The target is uracil-DNA glycosylase from Thermobifida fusca.

Target sequence: MVSAMPRPLHEIMESGWAEALEPVADRIAQMGDFLRQEVAEGRTYLPAGENVLRAFQQPFDQVRVLLVGQDPYPTPGHAVGLSFSVSPEVRRLPGSLRNIFLEYTQDLGYPMPSSGDLTPWAERGVLLLNRVLTVTPRKPGSHRGKGWEAVTDQAIRALAARGKPLVAILWGRDARSLRPLMPDVPCVESAHPSPMSAHHGFFGSRPFSRANALLEQQGAEPMDWRLP

Starting binder sequence: DYTDFTEEDFDVLFGYLELFWIENNIDITFRGLEDDVFRRRFNRFMRPFMRYLRRNYPDDPDLRRFFR

All structures and binding effects here are a prediction model's estimates, presumably sensible but never measured.

## Mutant 1

The binder's arginine 31 goes to alanine and aspartate 62 to arginine; neither has a stable target partner. The result is a slight predicted gain, and this mutant becomes the template for further swaps. The new residues also lack stable contacts, leaving the gain unexplained.

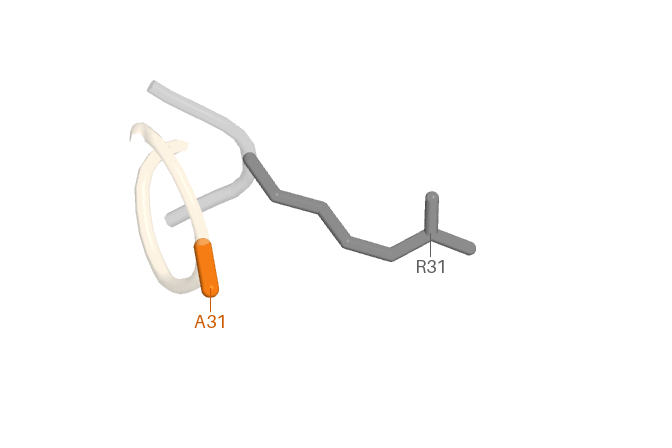
Arginine 31 to alanine, with the old side chain gray and the new one orange; target residues, blue elsewhere, are too distant to appear. In every panel, a dashed line is a polar contact in that particular model; a bond that most other predictions lack is treated as absent in the text.

## Mutant 2

Isoleucine 22, which grazes target Thr75 and His78, changes to phenylalanine, alongside two swaps without lasting contacts beforehand: asparagine 25 to glycine and glutamate 34 to threonine. Predicted binding holds level, and the template stays. Phe22 packs against target Thr75, His78 and Arg92, but the other swaps may offset any benefit.

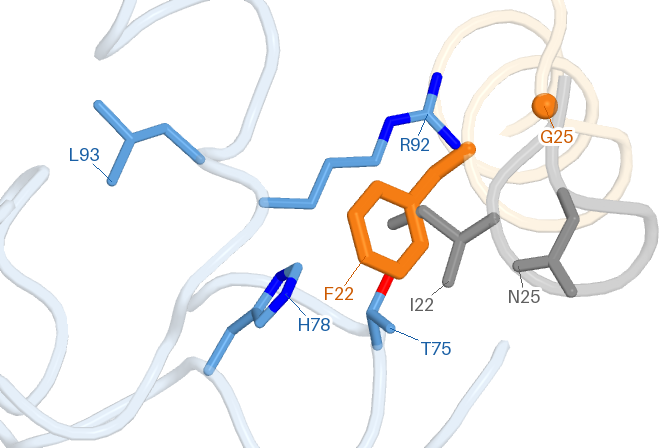
Isoleucine 22 to phenylalanine and asparagine 25 to glycine, near target Thr75, His78 and Arg92.

## Mutant 3

Isoleucine 22 to phenylalanine returns with phenylalanine 14 to arginine and aspartate 27 to histidine. Phe14 rests on target Pro195 and Met196, and Asp27 forms a salt bridge with target Arg92. A large predicted gain makes this the template.

The binder shifts, and its Arg14 hydrogen-bonds to target Gln70 and His192. Phe22 lies against target Thr75, His78 and Arg92, while His27 meets Arg92 and makes a backbone hydrogen bond to target Arg98. Fuller packing and new polar contacts plausibly help, though no single swap can be credited.

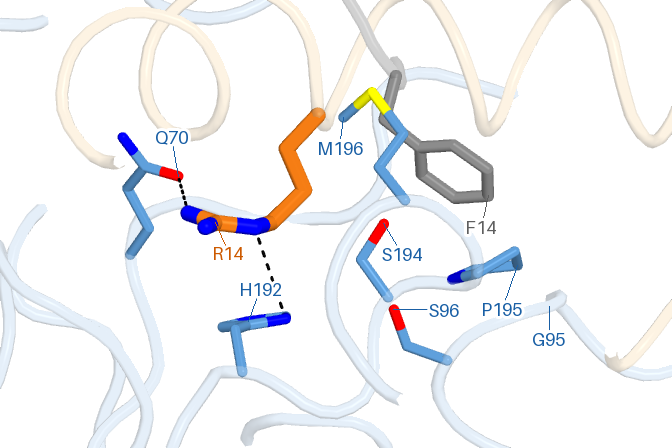
Phenylalanine 14 to arginine, among target Gln70, His192, Ser194 and Met196.

## Mutant 4

The swaps are leucine 19 to glycine and asparagine 25 to glutamate. Leu19 nestles among target Pro74, Thr75, Arg138 and Pro140; Asn25 hydrogen-bonds to target Arg92. The predicted loss is large. Although Glu25 forms a salt bridge with that arginine, Gly19 only brushes target Thr75. Glycine probably leaves a gap and loosens the binder's first helix.

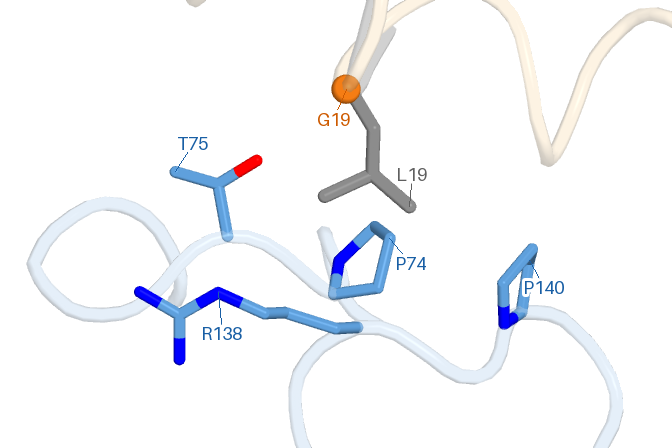
Leucine 19 to glycine, facing target Pro74, Thr75, Arg138 and Pro140.

## Mutant 5

In the second helix, phenylalanine 38, against target His199 and His200, goes to tyrosine, and the unengaged asparagine 56 to aspartate. The prediction scarcely moves, and neither is kept. Tyr38 retains the packing and hydrogen-bonds to target His200, perhaps merely replacing a bond to water.

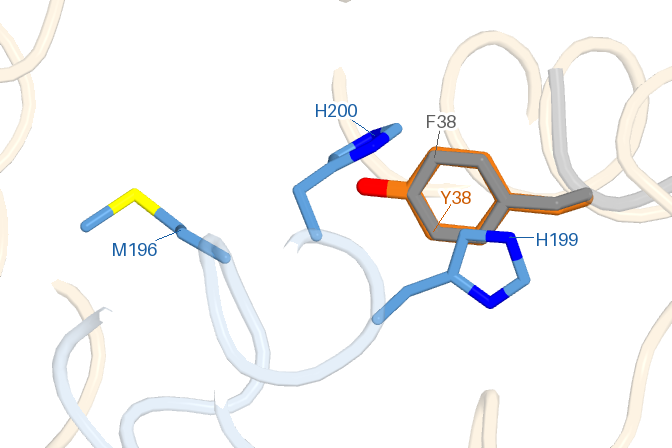
Phenylalanine 38 to tyrosine, beside target Met196, His199 and His200.

## Mutant 6

This mutant pairs leucine 17 to valine with aspartate 35 to tyrosine. Leu17 covers target Pro195 and Met196, and Asp35 hydrogen-bonds to target His199. With no clear predicted gain or loss, the template stands. Valine seems large enough for the same hydrophobic patch, while tyrosine trades the hydrogen bond for packing.

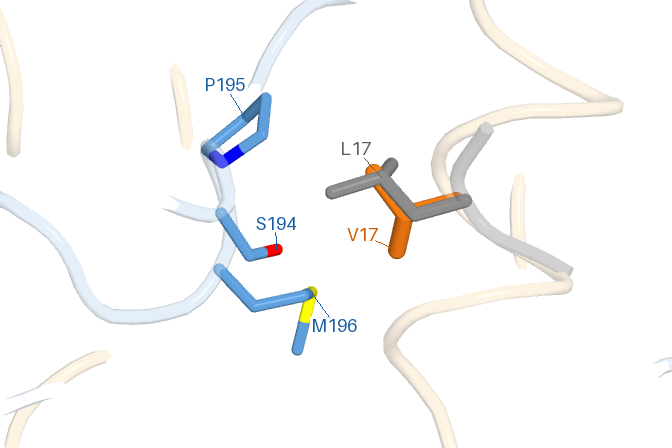
Leucine 17 to valine, by target Ser194, Pro195 and Met196.

## Mutant 7

Arginine 14, bonded to target Gln70 and His192, reverts to phenylalanine, and phenylalanine 38, on target His199 and His200, goes to tyrosine. Modelled binding is essentially unchanged, so neither is adopted. Phe14 contacts both of arginine's bonding partners plus target Ser194, Met196 and Ser197, suggesting that packing can replace those bonds.

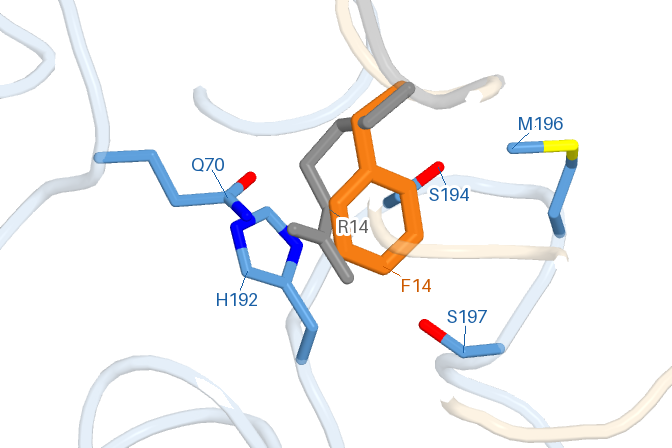
Arginine 14 to phenylalanine, with target Gln70, His192, Met196 and Ser197.

## Mutant 8

Glutamate 18 to serine replaces a residue that touches target Tyr73 and Pro94 and hydrogen-bonds to the backbone of Gly95. A predicted loss follows. Ser18 merely skims target Tyr73, Pro74 and Thr75, and is probably too short to fill the site.

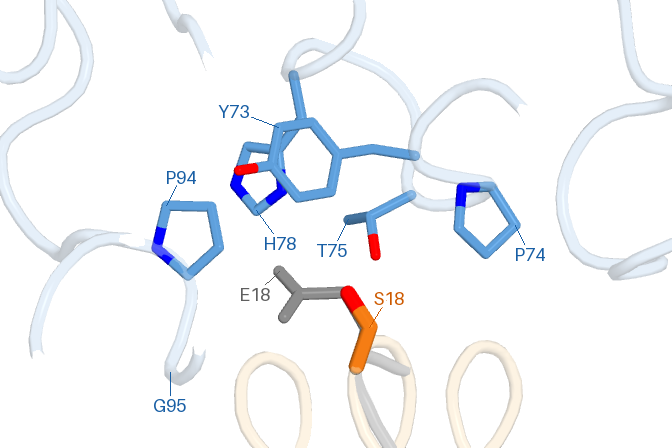
Glutamate 18 to serine, near target Tyr73, Pro94 and Gly95.

## Mutant 9

Aspartate 11 to glutamate lengthens an acid that pairs with target Arg173 but lies near the like-charged Asp174. The swap is predicted to be neutral and is set aside. Glu11 hydrogen-bonds to the backbone of both target residues, which may balance the lost salt bridge; the like charges remain close.

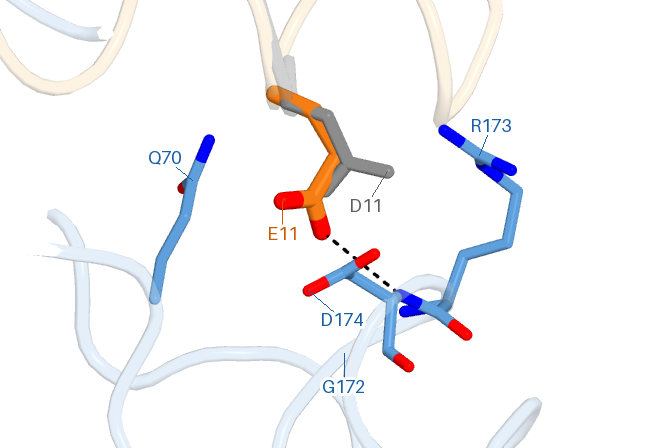
Aspartate 11 to glutamate, beside target Gln70, Arg173 and Asp174.

## Mutant 10

Leucine 17 goes to tryptophan, phenylalanine 22 to glutamine and threonine 29 to glutamine. On the target, the first touches Pro195 and Met196, the second Thr75, His78 and Arg92, and the third Arg98 and Leu102. Together they bring a large predicted loss. The binder cannot be placed reliably, so crowding at 17 and lost aromatic packing at 22 are only possibilities.

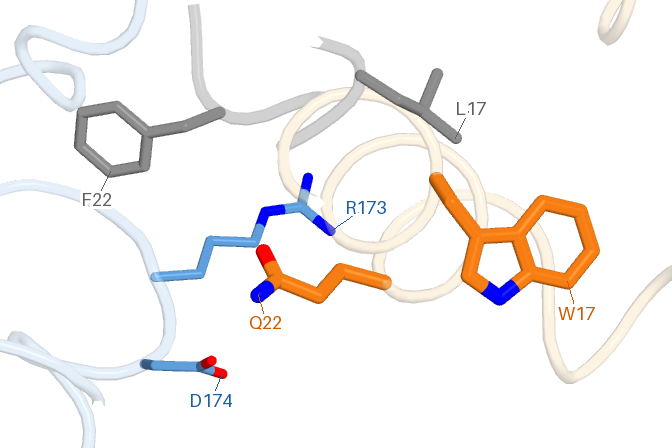
Phenylalanine 22 to glutamine and leucine 17 to tryptophan, with the old binder overlaid on the new pose and target Arg173 and Asp174 drawn.

## Mutant 11

Phenylalanine 22, on target Thr75, His78 and Arg92, changes to tryptophan, and tyrosine 57, bonded to the backbone of target Arg138, to valine. Predicted binding is similar, and the template is retained. Val57 loses its contact, but Trp22 keeps all three partners, so this site appears to accept a larger ring.

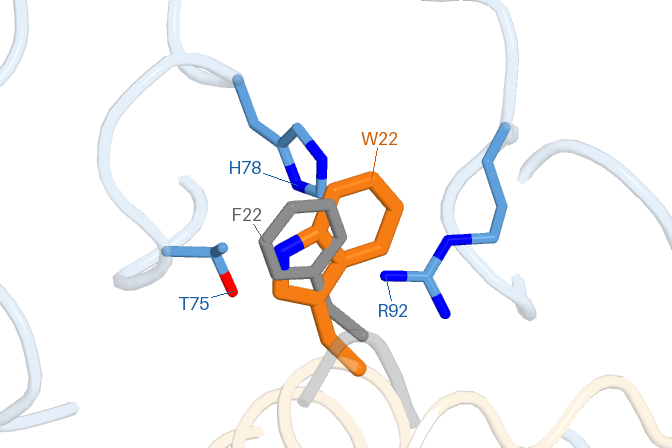
Phenylalanine 22 to tryptophan, against target Thr75, His78 and Arg92.

## Mutant 12

Arginine 14 to serine joins leucine 17 to phenylalanine and phenylalanine 38 to tyrosine. All three original residues touch the target loop running from His192 to His200. The combination comes out about even in the prediction and is not kept. Ser14 still bonds to target Gln70, Phe17 covers target Pro195 and Met196, and Tyr38 bonds to target His200, possibly compensating for arginine's lost reach.

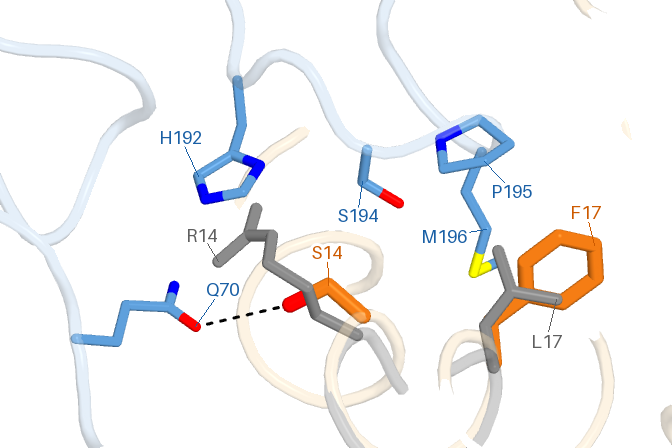
Arginine 14 to serine and leucine 17 to phenylalanine, near target Gln70, His192, Pro195 and Met196.

## Mutant 13

Here leucine 19 goes to histidine, glutamate 23 to tryptophan and alanine 31 to valine. Leu19 sits between target Pro74 and Pro140, Glu23 pairs with target Arg138, and Ala31 touches target Phe203. Little predicted change results, leaving the template in place. Trp23 loses the salt bridge and Val31 keeps its partner. A new hydrogen bond from His19 to target Thr75 may help make up the difference.

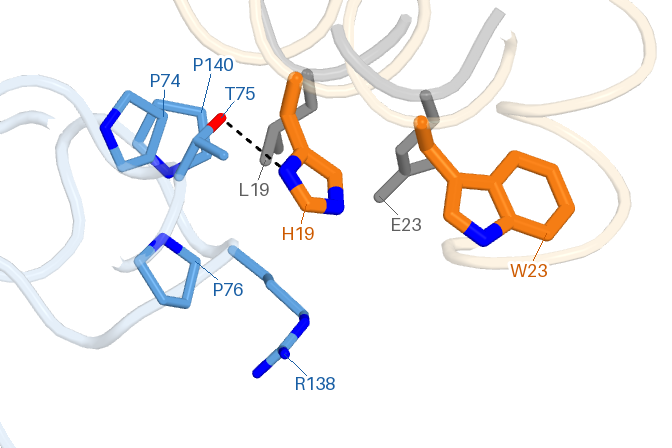
Leucine 19 to histidine and glutamate 23 to tryptophan, by target Thr75, Arg138 and Pro140.

## Mutant 14

The swaps are glutamate 8 to serine, glutamate 18 to methionine and alanine 31 to valine. Their target partners are, respectively, Arg173; Tyr73, Pro94 and Gly95; and Phe203. This mutant suffers a large predicted loss and has no dependable bound structure. Removing Glu18 is a plausible cause given mutant 8, but its effect is not isolated.

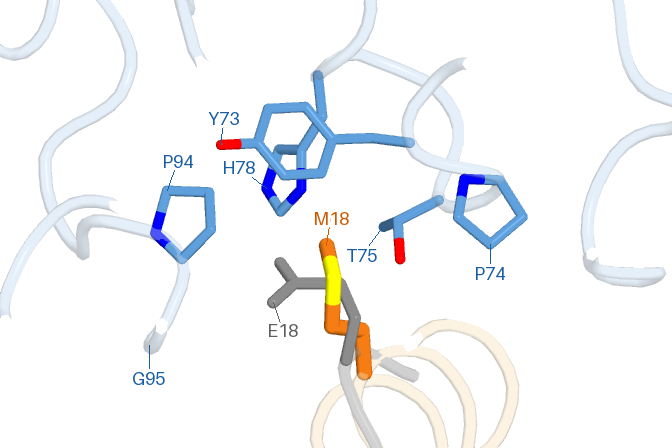
Glutamate 18 to methionine, among target Tyr73, Pro94 and Gly95.

## Mutant 15

Isoleucine 28 to valine trims a loop residue with no persistent target contact. A slight predicted gain makes it the new template. Val28 only grazes target Arg98, which hardly explains the difference.

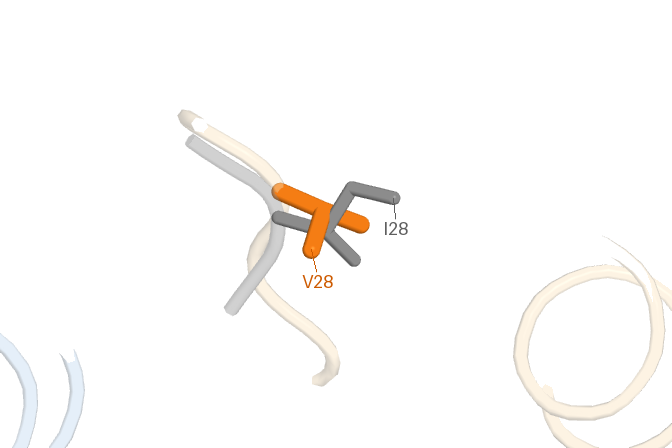
Isoleucine 28 to valine, with no target residue near enough to draw.

## Mutant 16

Aspartate 11 to glutamate comes with asparagine 25 to glycine and histidine 27 to aspartate. Asp11 lies against target Asp174, while Asn25 and His27 both engage target Arg92. The outcome is a large predicted loss, with the binder's placement uncertain. Disturbing both loop contacts may contribute, although the start also carries Asp27.

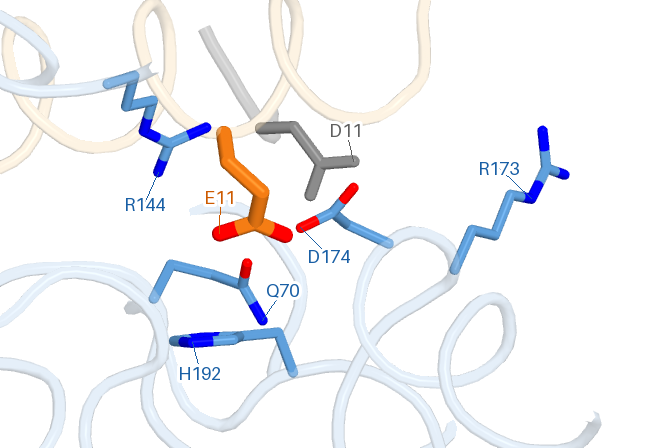
Aspartate 11 to glutamate, with target Gln70, Arg144, Arg173 and Asp174.

## Mutant 17

Aspartate 11, next to target Asp174, now changes to glutamate alone. Neutral on the previous template, the swap gives a predicted loss on this one. Glu11 packs against target Arg173 and Asp174 and bonds to their backbone, so its contacts do not account for the loss.

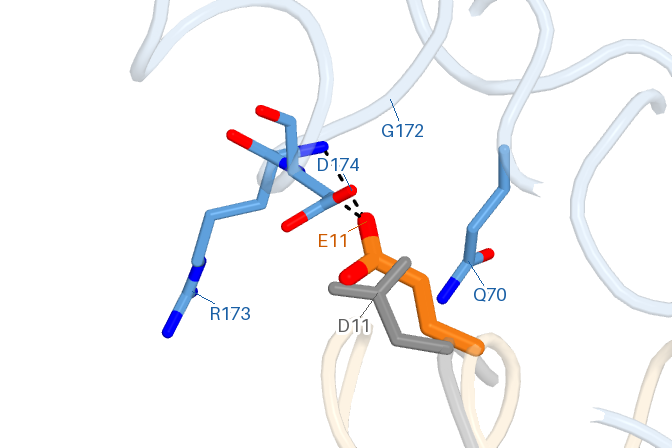
Aspartate 11 to glutamate, near target Gly172, Arg173 and Asp174.

## Mutant 18

Glutamate 7 to tyrosine and glutamate 23 to tryptophan replace acids that form salt bridges with target Arg176 and Arg138, respectively. The prediction shows a large loss and no trustworthy pose. Because Trp23 is tolerated in mutant 13, the likelier cause is Tyr7 or the removal of both bridges together.

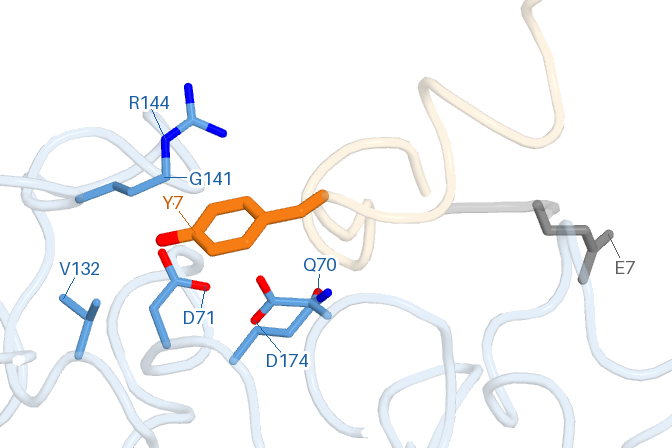
Glutamate 7 to tyrosine, with the old binder overlaid on the new pose near target Gln70, Asp71, Arg144 and Asp174.

## The best design and what the target favors

Mutant 15 is the best design, with a large predicted gain over the start and a confidently modelled interface. It carries Arg14, Phe22, His27, Val28, Ala31 and Arg62.

Final binder sequence: DYTDFTEEDFDVLRGYLELFWFENNIHVTFAGLEDDVFRRRFNRFMRPFMRYLRRNYPDDPRLRRFFR

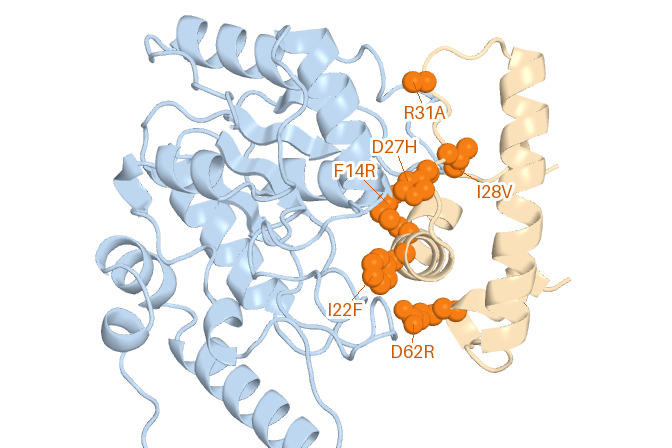
The final complex, with the target pale blue, the binder pale orange and side chains that differ from the start as orange spheres.

The predictions favor an interface carried mainly by the binder's first helix. Its nonpolar contacts include an aromatic ring at 22 against target Thr75, His78 and Arg92, leucine at 19 between target Pro74 and Pro140, and a hydrophobic residue at 17 on target Pro195 and Met196. Binder Phe10, Leu13 and Trp21 also cover that last patch but are untested.

Among polar contacts, the predictions favor glutamate at 18 near target Tyr73 and aspartate over glutamate at 11. Less certainly, they support glutamate at 7 facing target Arg176, and Asn25 and His27 around target Arg92. In the combinations tried, binder position 14 accepts arginine, phenylalanine or serine, and 38 accepts phenylalanine or tyrosine.

Serine at 18 is best avoided. So, on the weaker evidence of combined swaps, are tyrosine at 7, tryptophan at 17, methionine at 18, glycine at 19 and glutamine at 22. An added hydrogen bond alone does not assure a predicted gain.